Side-chain swaps in a minibinder against (R)-specific enoyl-CoA hydratase

A loop leucine stood out in the binding site on (R)-specific enoyl-CoA hydratase, with the second helix of a 93-residue minibinder gathered around it. All structures and binding effects described here were inferred by computation, and none was measured.

Target sequence: MSAQSLEVGQKARLSKRFGAAEVAAFAALSEDFNPLHLDPAFAATTAFERPIVHGMLLASLFSGLLGQQLPGKGSIYLGQSLSFKLPVFVGDEVTAEVEVTALREDKPIATLTTRIFTQGGALAVTGEAVVKLP

Starting binder: SEEERRARHEVIAISLFFIGLAESDDDDPDREVAEVNLAELVRALRNAKTPAFRAEVARRIANVLRLLRARFPDALGPILDEAERRFREALAQ

That leucine, target Leu123, met the binder's Glu32, Val33, Val36 and Asn37. Helix 1 lay across target Lys85, Leu86, Pro87 and Phe89, and formed salt bridges with target Glu49 and Asp92. Each candidate was built on the best design so far, called the parent sequence. Residues below belong to the binder unless marked as the target's.

With Ile12 to Arg and Glu40 to Gln, the binder was predicted to bind more avidly. On helix 1, Ile12 had only grazed target Ala47, whereas arginine hydrogen-bonded to its backbone and formed a salt bridge with target Glu49, which Arg8 and His9 released. On helix 2, Gln40 gained a hydrogen bond to the backbone of target Gly120. Both swaps supplied hydrogen-bond donors, so either could have helped. This candidate became the parent sequence.

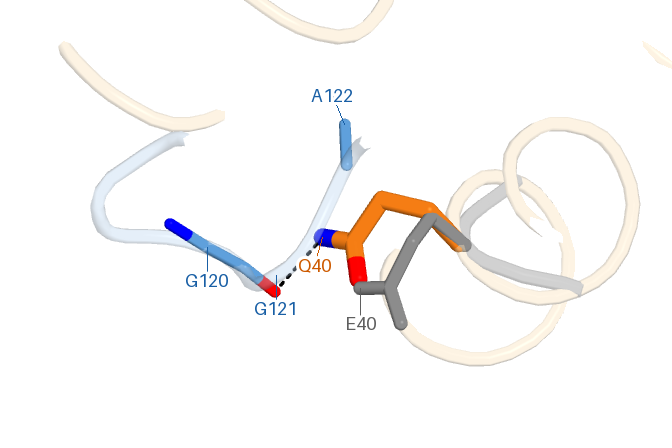
Glu40 to Gln beside target Gly120, Gly121 and Ala122, with the old side chain gray, the new one orange and target residues blue. Each close-up shows one of several predicted models, with close polar atoms joined by dashes; only those that persist from model to model count as bonds in the text.

Swapping Ser15 to Val and Phe17 to Ala left an about equally good predicted binder, and the parent was kept. Position 15 made no lasting target contact either way. Alanine gave up most of the ring's packing against target Lys85 and Leu86, suggesting that the ring was dispensable.

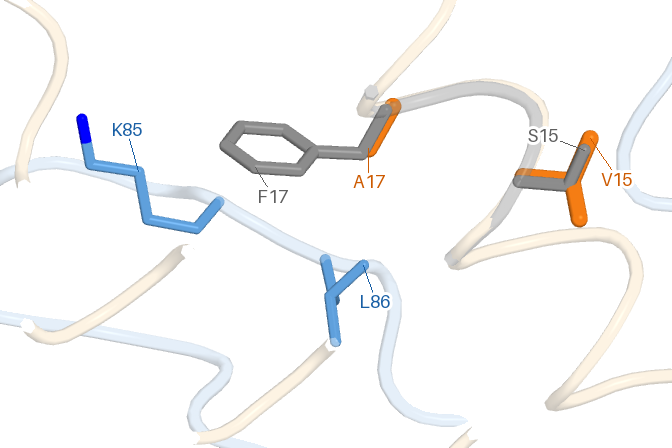
Phe17 to Ala and Ser15 to Val, with target Lys85 and Leu86.

Glu32 to Ile and Gln40 to Ser, placed in the parent sequence, left computed binding about where it was, and neither was retained. Isoleucine lost the salt bridge to target Arg115, and the shorter serine lost the bond to target Gly120. Ile14 gained contact with target Ala122, perhaps compensating.

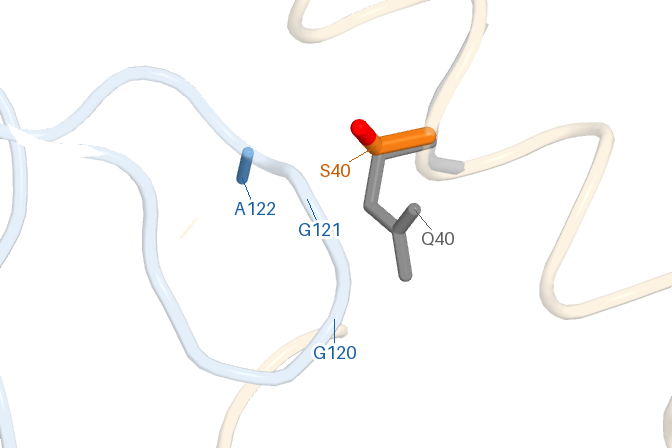
Gln40 to Ser beside target Gly120, Gly121 and Ala122.

The candidate with Ile14 to Leu and Leu16 to Phe performed worse than the parent in the predictions. Position 14 still rested on target Leu86, and position 16 still only brushed target Ala47, so the contacts did not explain the decline.

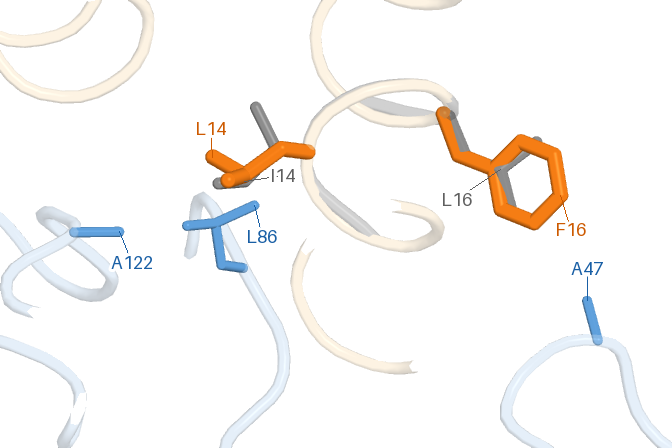
Ile14 to Leu and Leu16 to Phe, with target Ala47, Leu86 and Ala122.

With Asp30 to Asn and Glu32 to Trp, the binder was expected to bind far less avidly. Asp30, in a loop, had skimmed target Thr126, while Glu32 had paired with target Arg115. No reliable binding arrangement emerged, leaving lost negative charge and added bulk as possible causes only.

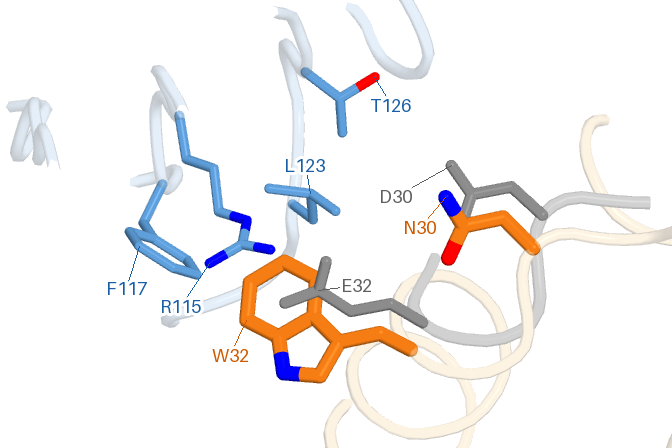
Glu32 to Trp and Asp30 to Asn, with target Arg115, Leu123 and Thr126.

Swapping Arg6 to His and Val33 to Met left a far weaker predicted binder. Histidine, shorter and mostly uncharged, lost helix 1's salt bridge to target Asp92. Methionine kept valine's contact with target Leu123 but not with target Lys85. Either loss could have mattered.

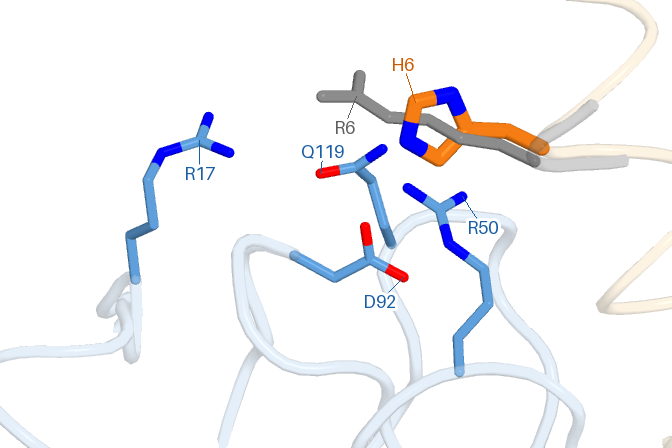
Arg6 to His among target Arg17, Arg50, Asp92 and Gln119.

Arg6 to Tyr and Glu32 to Asp shifted computed binding very unfavorably. Tyrosine lay against target Asp92 and Gln119 and bonded to the backbone of target Gly120, but could not replace arginine's charge. Asp32 still paired with target Arg115 yet no longer reached target Leu123. The new contacts apparently did not make up for those lost.

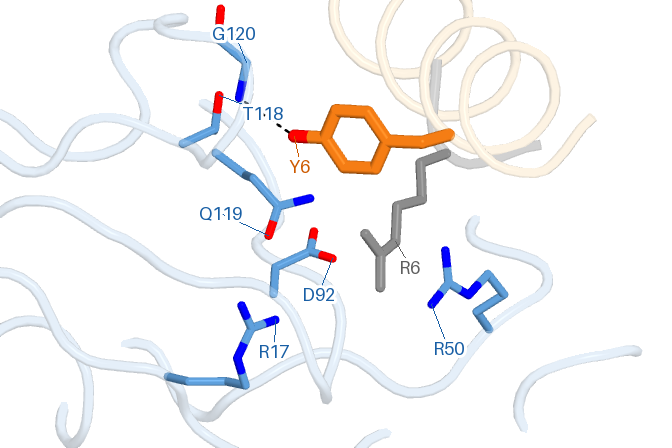
Arg6 to Tyr near target Asp92, Gln119 and Gly120.

The candidate with Phe17 to Asp and Asn37 to Tyr was predicted to perform far worse than the parent. It could not be placed confidently on the target. Tyrosine may have been too large to preserve Asn37's hydrogen bond to the backbone of target Leu123, and aspartate brought charge to a position that had touched the target's nonpolar Leu86.

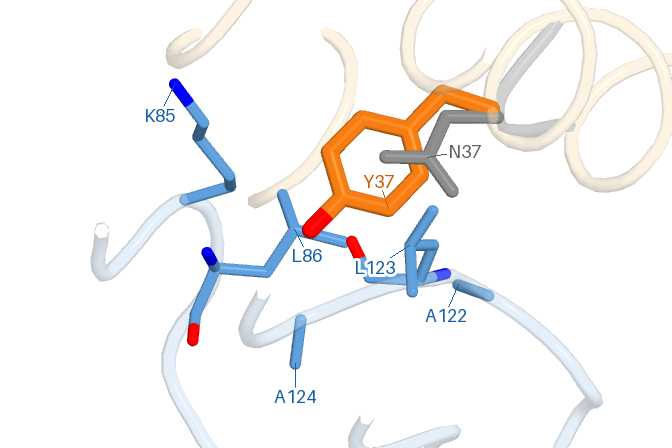
Asn37 to Tyr, overlaid on the parent's pose, near target Leu86, Ala122 and Leu123.

With Glu32 to Tyr and Val36 to Leu, the modelled binder held the target far less avidly. Both larger side chains still touched target Leu123, but the salt bridge to target Arg115 disappeared, as did Asn37's packing against that leucine. Since the earlier Ile32 candidate had tolerated losing the bridge, crowding seemed the likelier explanation.

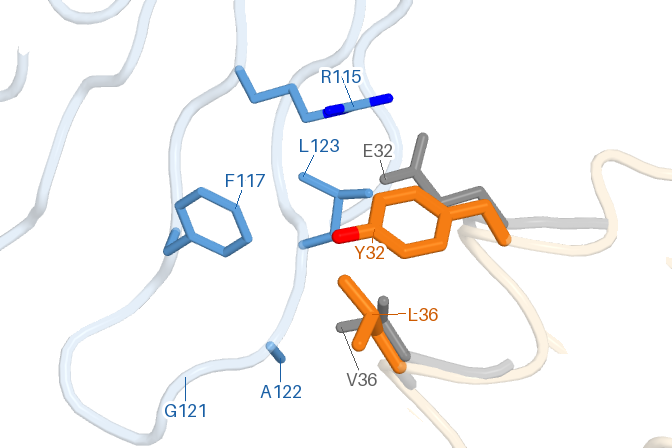
Glu32 to Tyr and Val36 to Leu, with target Arg115 and Leu123.

Swapping Asn37 to Trp and Gln40 to Leu left a much weaker binder by computation. The original amides had hydrogen-bonded to the target backbone at Leu123 and Gly120. Their hydrophobic replacements probably could not do the same, although the modelled complex was too uncertain to show it.

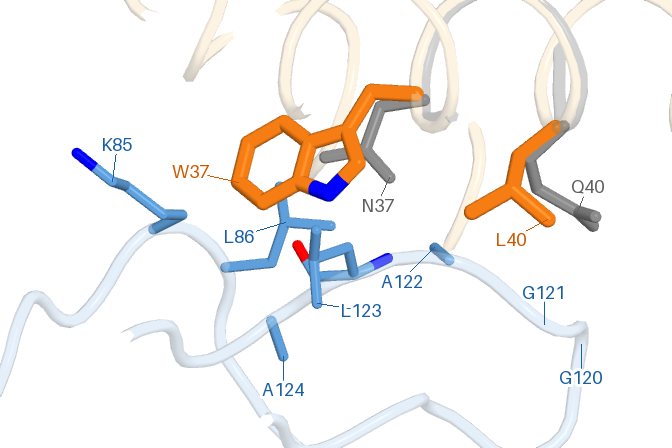
Asn37 to Trp and Gln40 to Leu, overlaid on the parent's pose, near target Gly120, Ala122 and Leu123.

His9 to Asn and Asn37 to Tyr, placed in the parent sequence, moved predicted binding sharply for the worse. His9 had rested against target Arg50 and Phe89, and the new contacts could not be established. Every candidate with an aromatic residue at 37 had now lacked a dependable placement, which cast suspicion on that position without isolating it.

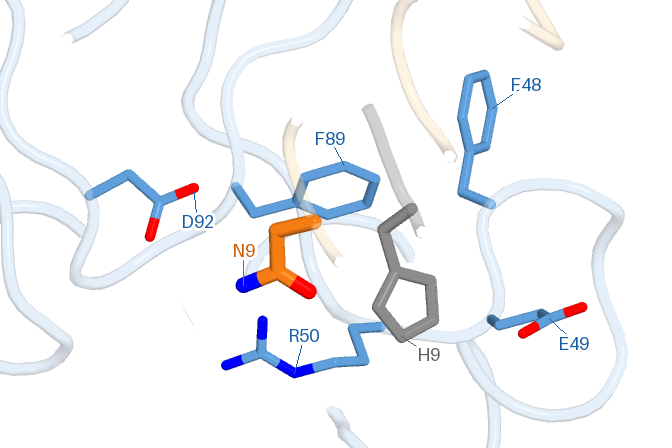
His9 to Asn near target Glu49, Arg50 and Phe89.

Against the target, the candidate with Glu10 to Tyr and Ala13 to Leu was computed to perform far worse. Tyrosine traded a hydrogen bond with target Thr118 for bonds to target Asp92 and the backbone of target Phe89. Leucine spread beyond target Pro87 onto target Phe48 and Phe89. Meanwhile Gln40 lost hold of target Gly120, so extra bulk on helix 1 may have unsettled helix 2.

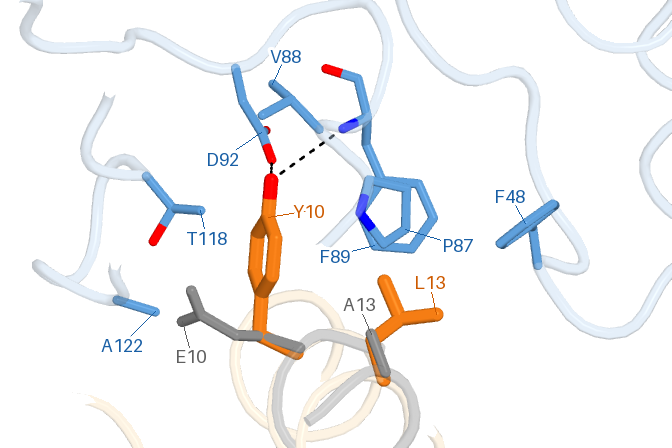
Glu10 to Tyr and Ala13 to Leu, with target Phe48, Pro87, Phe89, Asp92 and Thr118.

With Arg12 to Lys and Phe17 to Trp, the binder was predicted to bind less avidly. Lysine kept arginine's hydrogen bond and salt bridge but lost its packing against target Glu49. Tryptophan added a bond to the backbone of target Lys85, while Asn37 stopped packing against target Leu123. A poorer fit may have outweighed the added bond.

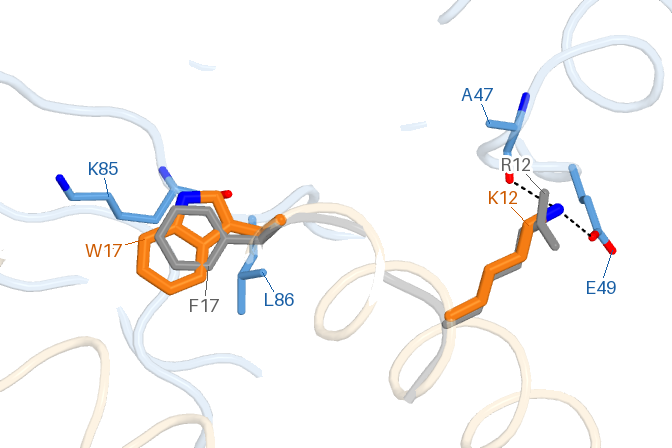
Arg12 to Lys and Phe17 to Trp, with target Ala47, Glu49, Lys85 and Leu86.

Swapping Glu10 to Arg and Arg12 to Tyr left a far weaker predicted binder. The swaps removed the glutamate that bonded to target Thr118 and the positive charge that paired with target Glu49. Without a trustworthy model of the complex, the cause remained open.

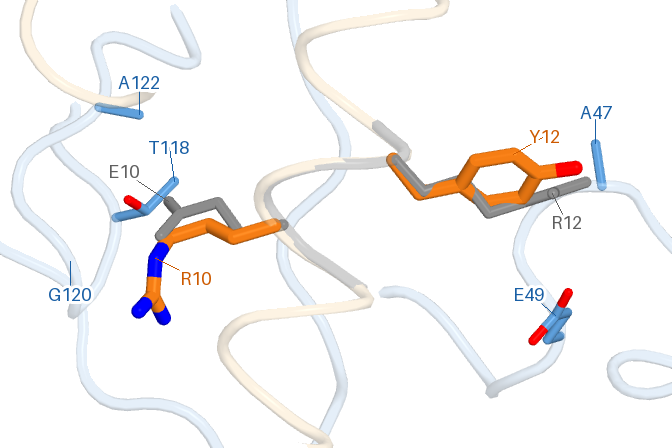
Arg12 to Tyr and Glu10 to Arg, overlaid on the parent's pose, near target Ala47, Glu49 and Thr118.

Arg12 to Phe and Gln40 to Ser shifted modelled binding unfavorably. Phenylalanine leaned on target Ala47 without arginine's polar links, although His9 regained its bond to target Glu49. Serine again fell short of target Gly120. Because Ser40 had been tolerated in another pairing, losing Arg12 seemed the more probable cause.

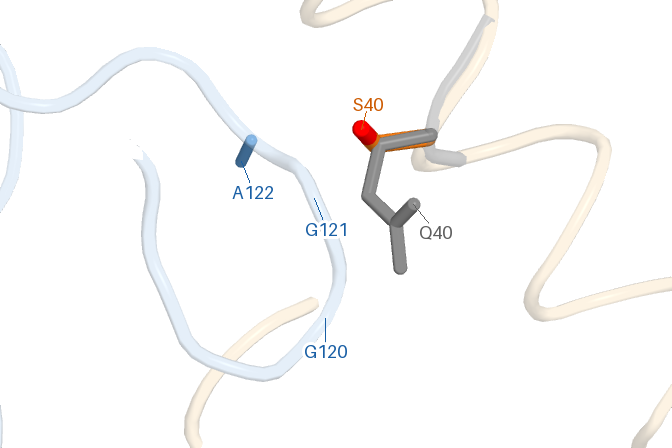
Gln40 to Ser next to target Gly120, Gly121 and Ala122.

The candidate with Val33 to Ile and Val36 to Ile performed worse than the parent in the calculations. Position 33 moved from target Leu123 to target Thr126, while position 36 added target Ala122. Glu32 also left target Leu123, and Arg6 lost its salt bridge to target Asp92. Even modest enlargement here appeared to alter how the binder sat.

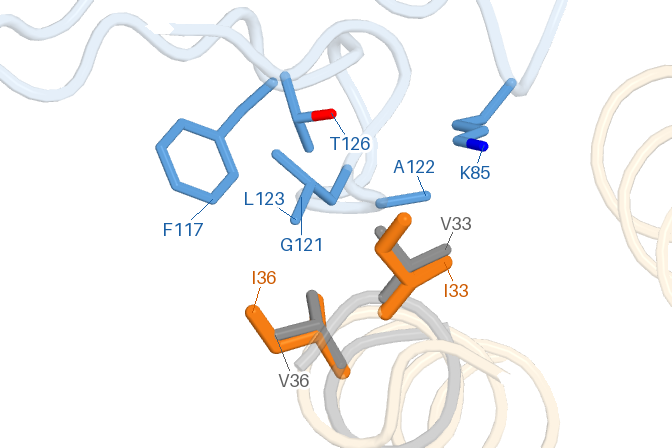
Val33 to Ile and Val36 to Ile, with target Lys85, Ala122, Leu123 and Thr126.

With Arg5 to Glu and Phe17 to Val, the binder was expected to bind more avidly. Arg5 had made no lasting contact in the parent, and Glu5 brought a complementary charge just within reach of target Arg50. Valine only skimmed target Lys85, Leu86 and Pro87, but Ala13 now met target Phe89, Leu16 met target Ala47 and Asp30 met target Lys85, though Asn37 lost its packing against target Leu123. Better charge matching, closer seating without the ring, or both could have been responsible. This candidate became the parent sequence.

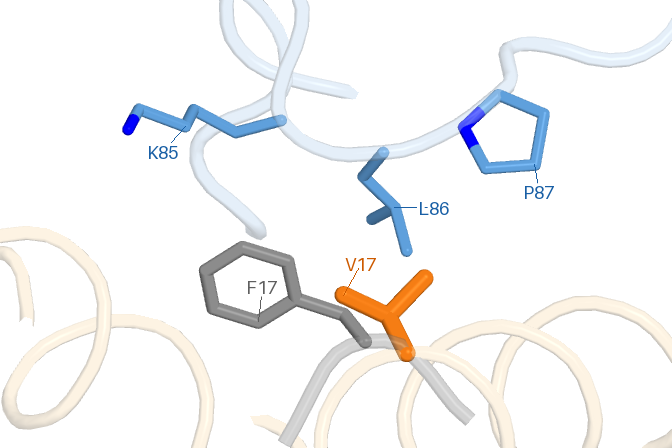
Phe17 to Val beside target Lys85, Leu86 and Pro87.

Swapping Glu10 to Val and Arg12 to Ile left a far weaker predicted binder than that new parent. These nonpolar side chains lost the bonds to target Thr118, Ala47 and Glu49, and Gln40 let go of target Gly120. Arg8 recovered its salt bridge with target Glu49, apparently without making up the difference.

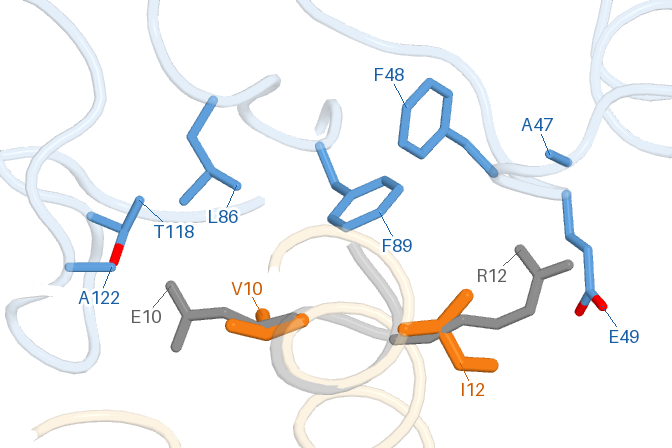
Glu10 to Val and Arg12 to Ile, with target Ala47, Glu49, Phe89 and Thr118.

The best design overall carried Arg5 to Glu, Ile12 to Arg, Phe17 to Val and Glu40 to Gln. It was predicted to bind far better than the starting binder, with a confidently modelled interface.

Final binder: SEEEERARHEVRAISLVFIGLAESDDDDPDREVAEVNLAQLVRALRNAKTPAFRAEVARRIANVLRLLRARFPDALGPILDEAERRFREALAQ

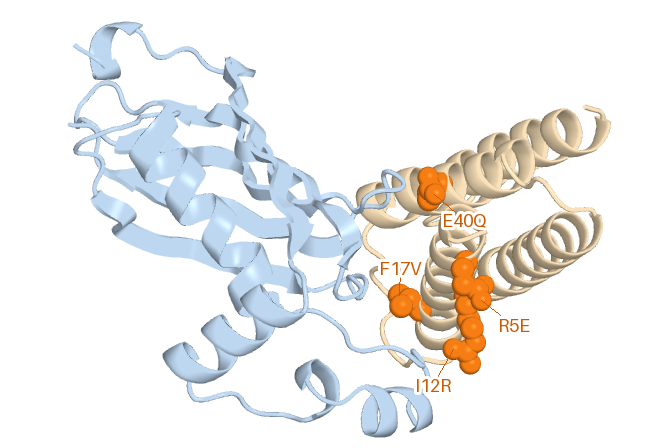
The whole final complex, with the target pale blue, the binder pale orange and side chains that differ from the start as orange spheres.

Because swaps came in pairs, preferences at single positions remained inferences. On helix 1, the predictions favored Arg6 opposite target Asp92, Glu10 bonding to target Thr118, and Arg12 engaging target Glu49 and the backbone of target Ala47. His9, a small Ala13, Ile14 and Leu16 supplied the packing, and an acidic residue at 5 together with a compact nonpolar one at 17 did best.

On helix 2, the predictions favored Glu32 near target Arg115, valines at 33 and 36 against target Leu123, and amides at 37 and 40 bonding to the target backbone, though Ile32 with Ser40 was tolerated. They disfavored candidates with aromatics at 32 or 37, larger side chains at 13, 33 or 36, or replacements for Arg6, Glu10 or Arg12. Overall, they favored compact packing and well-placed polar groups over added bulk.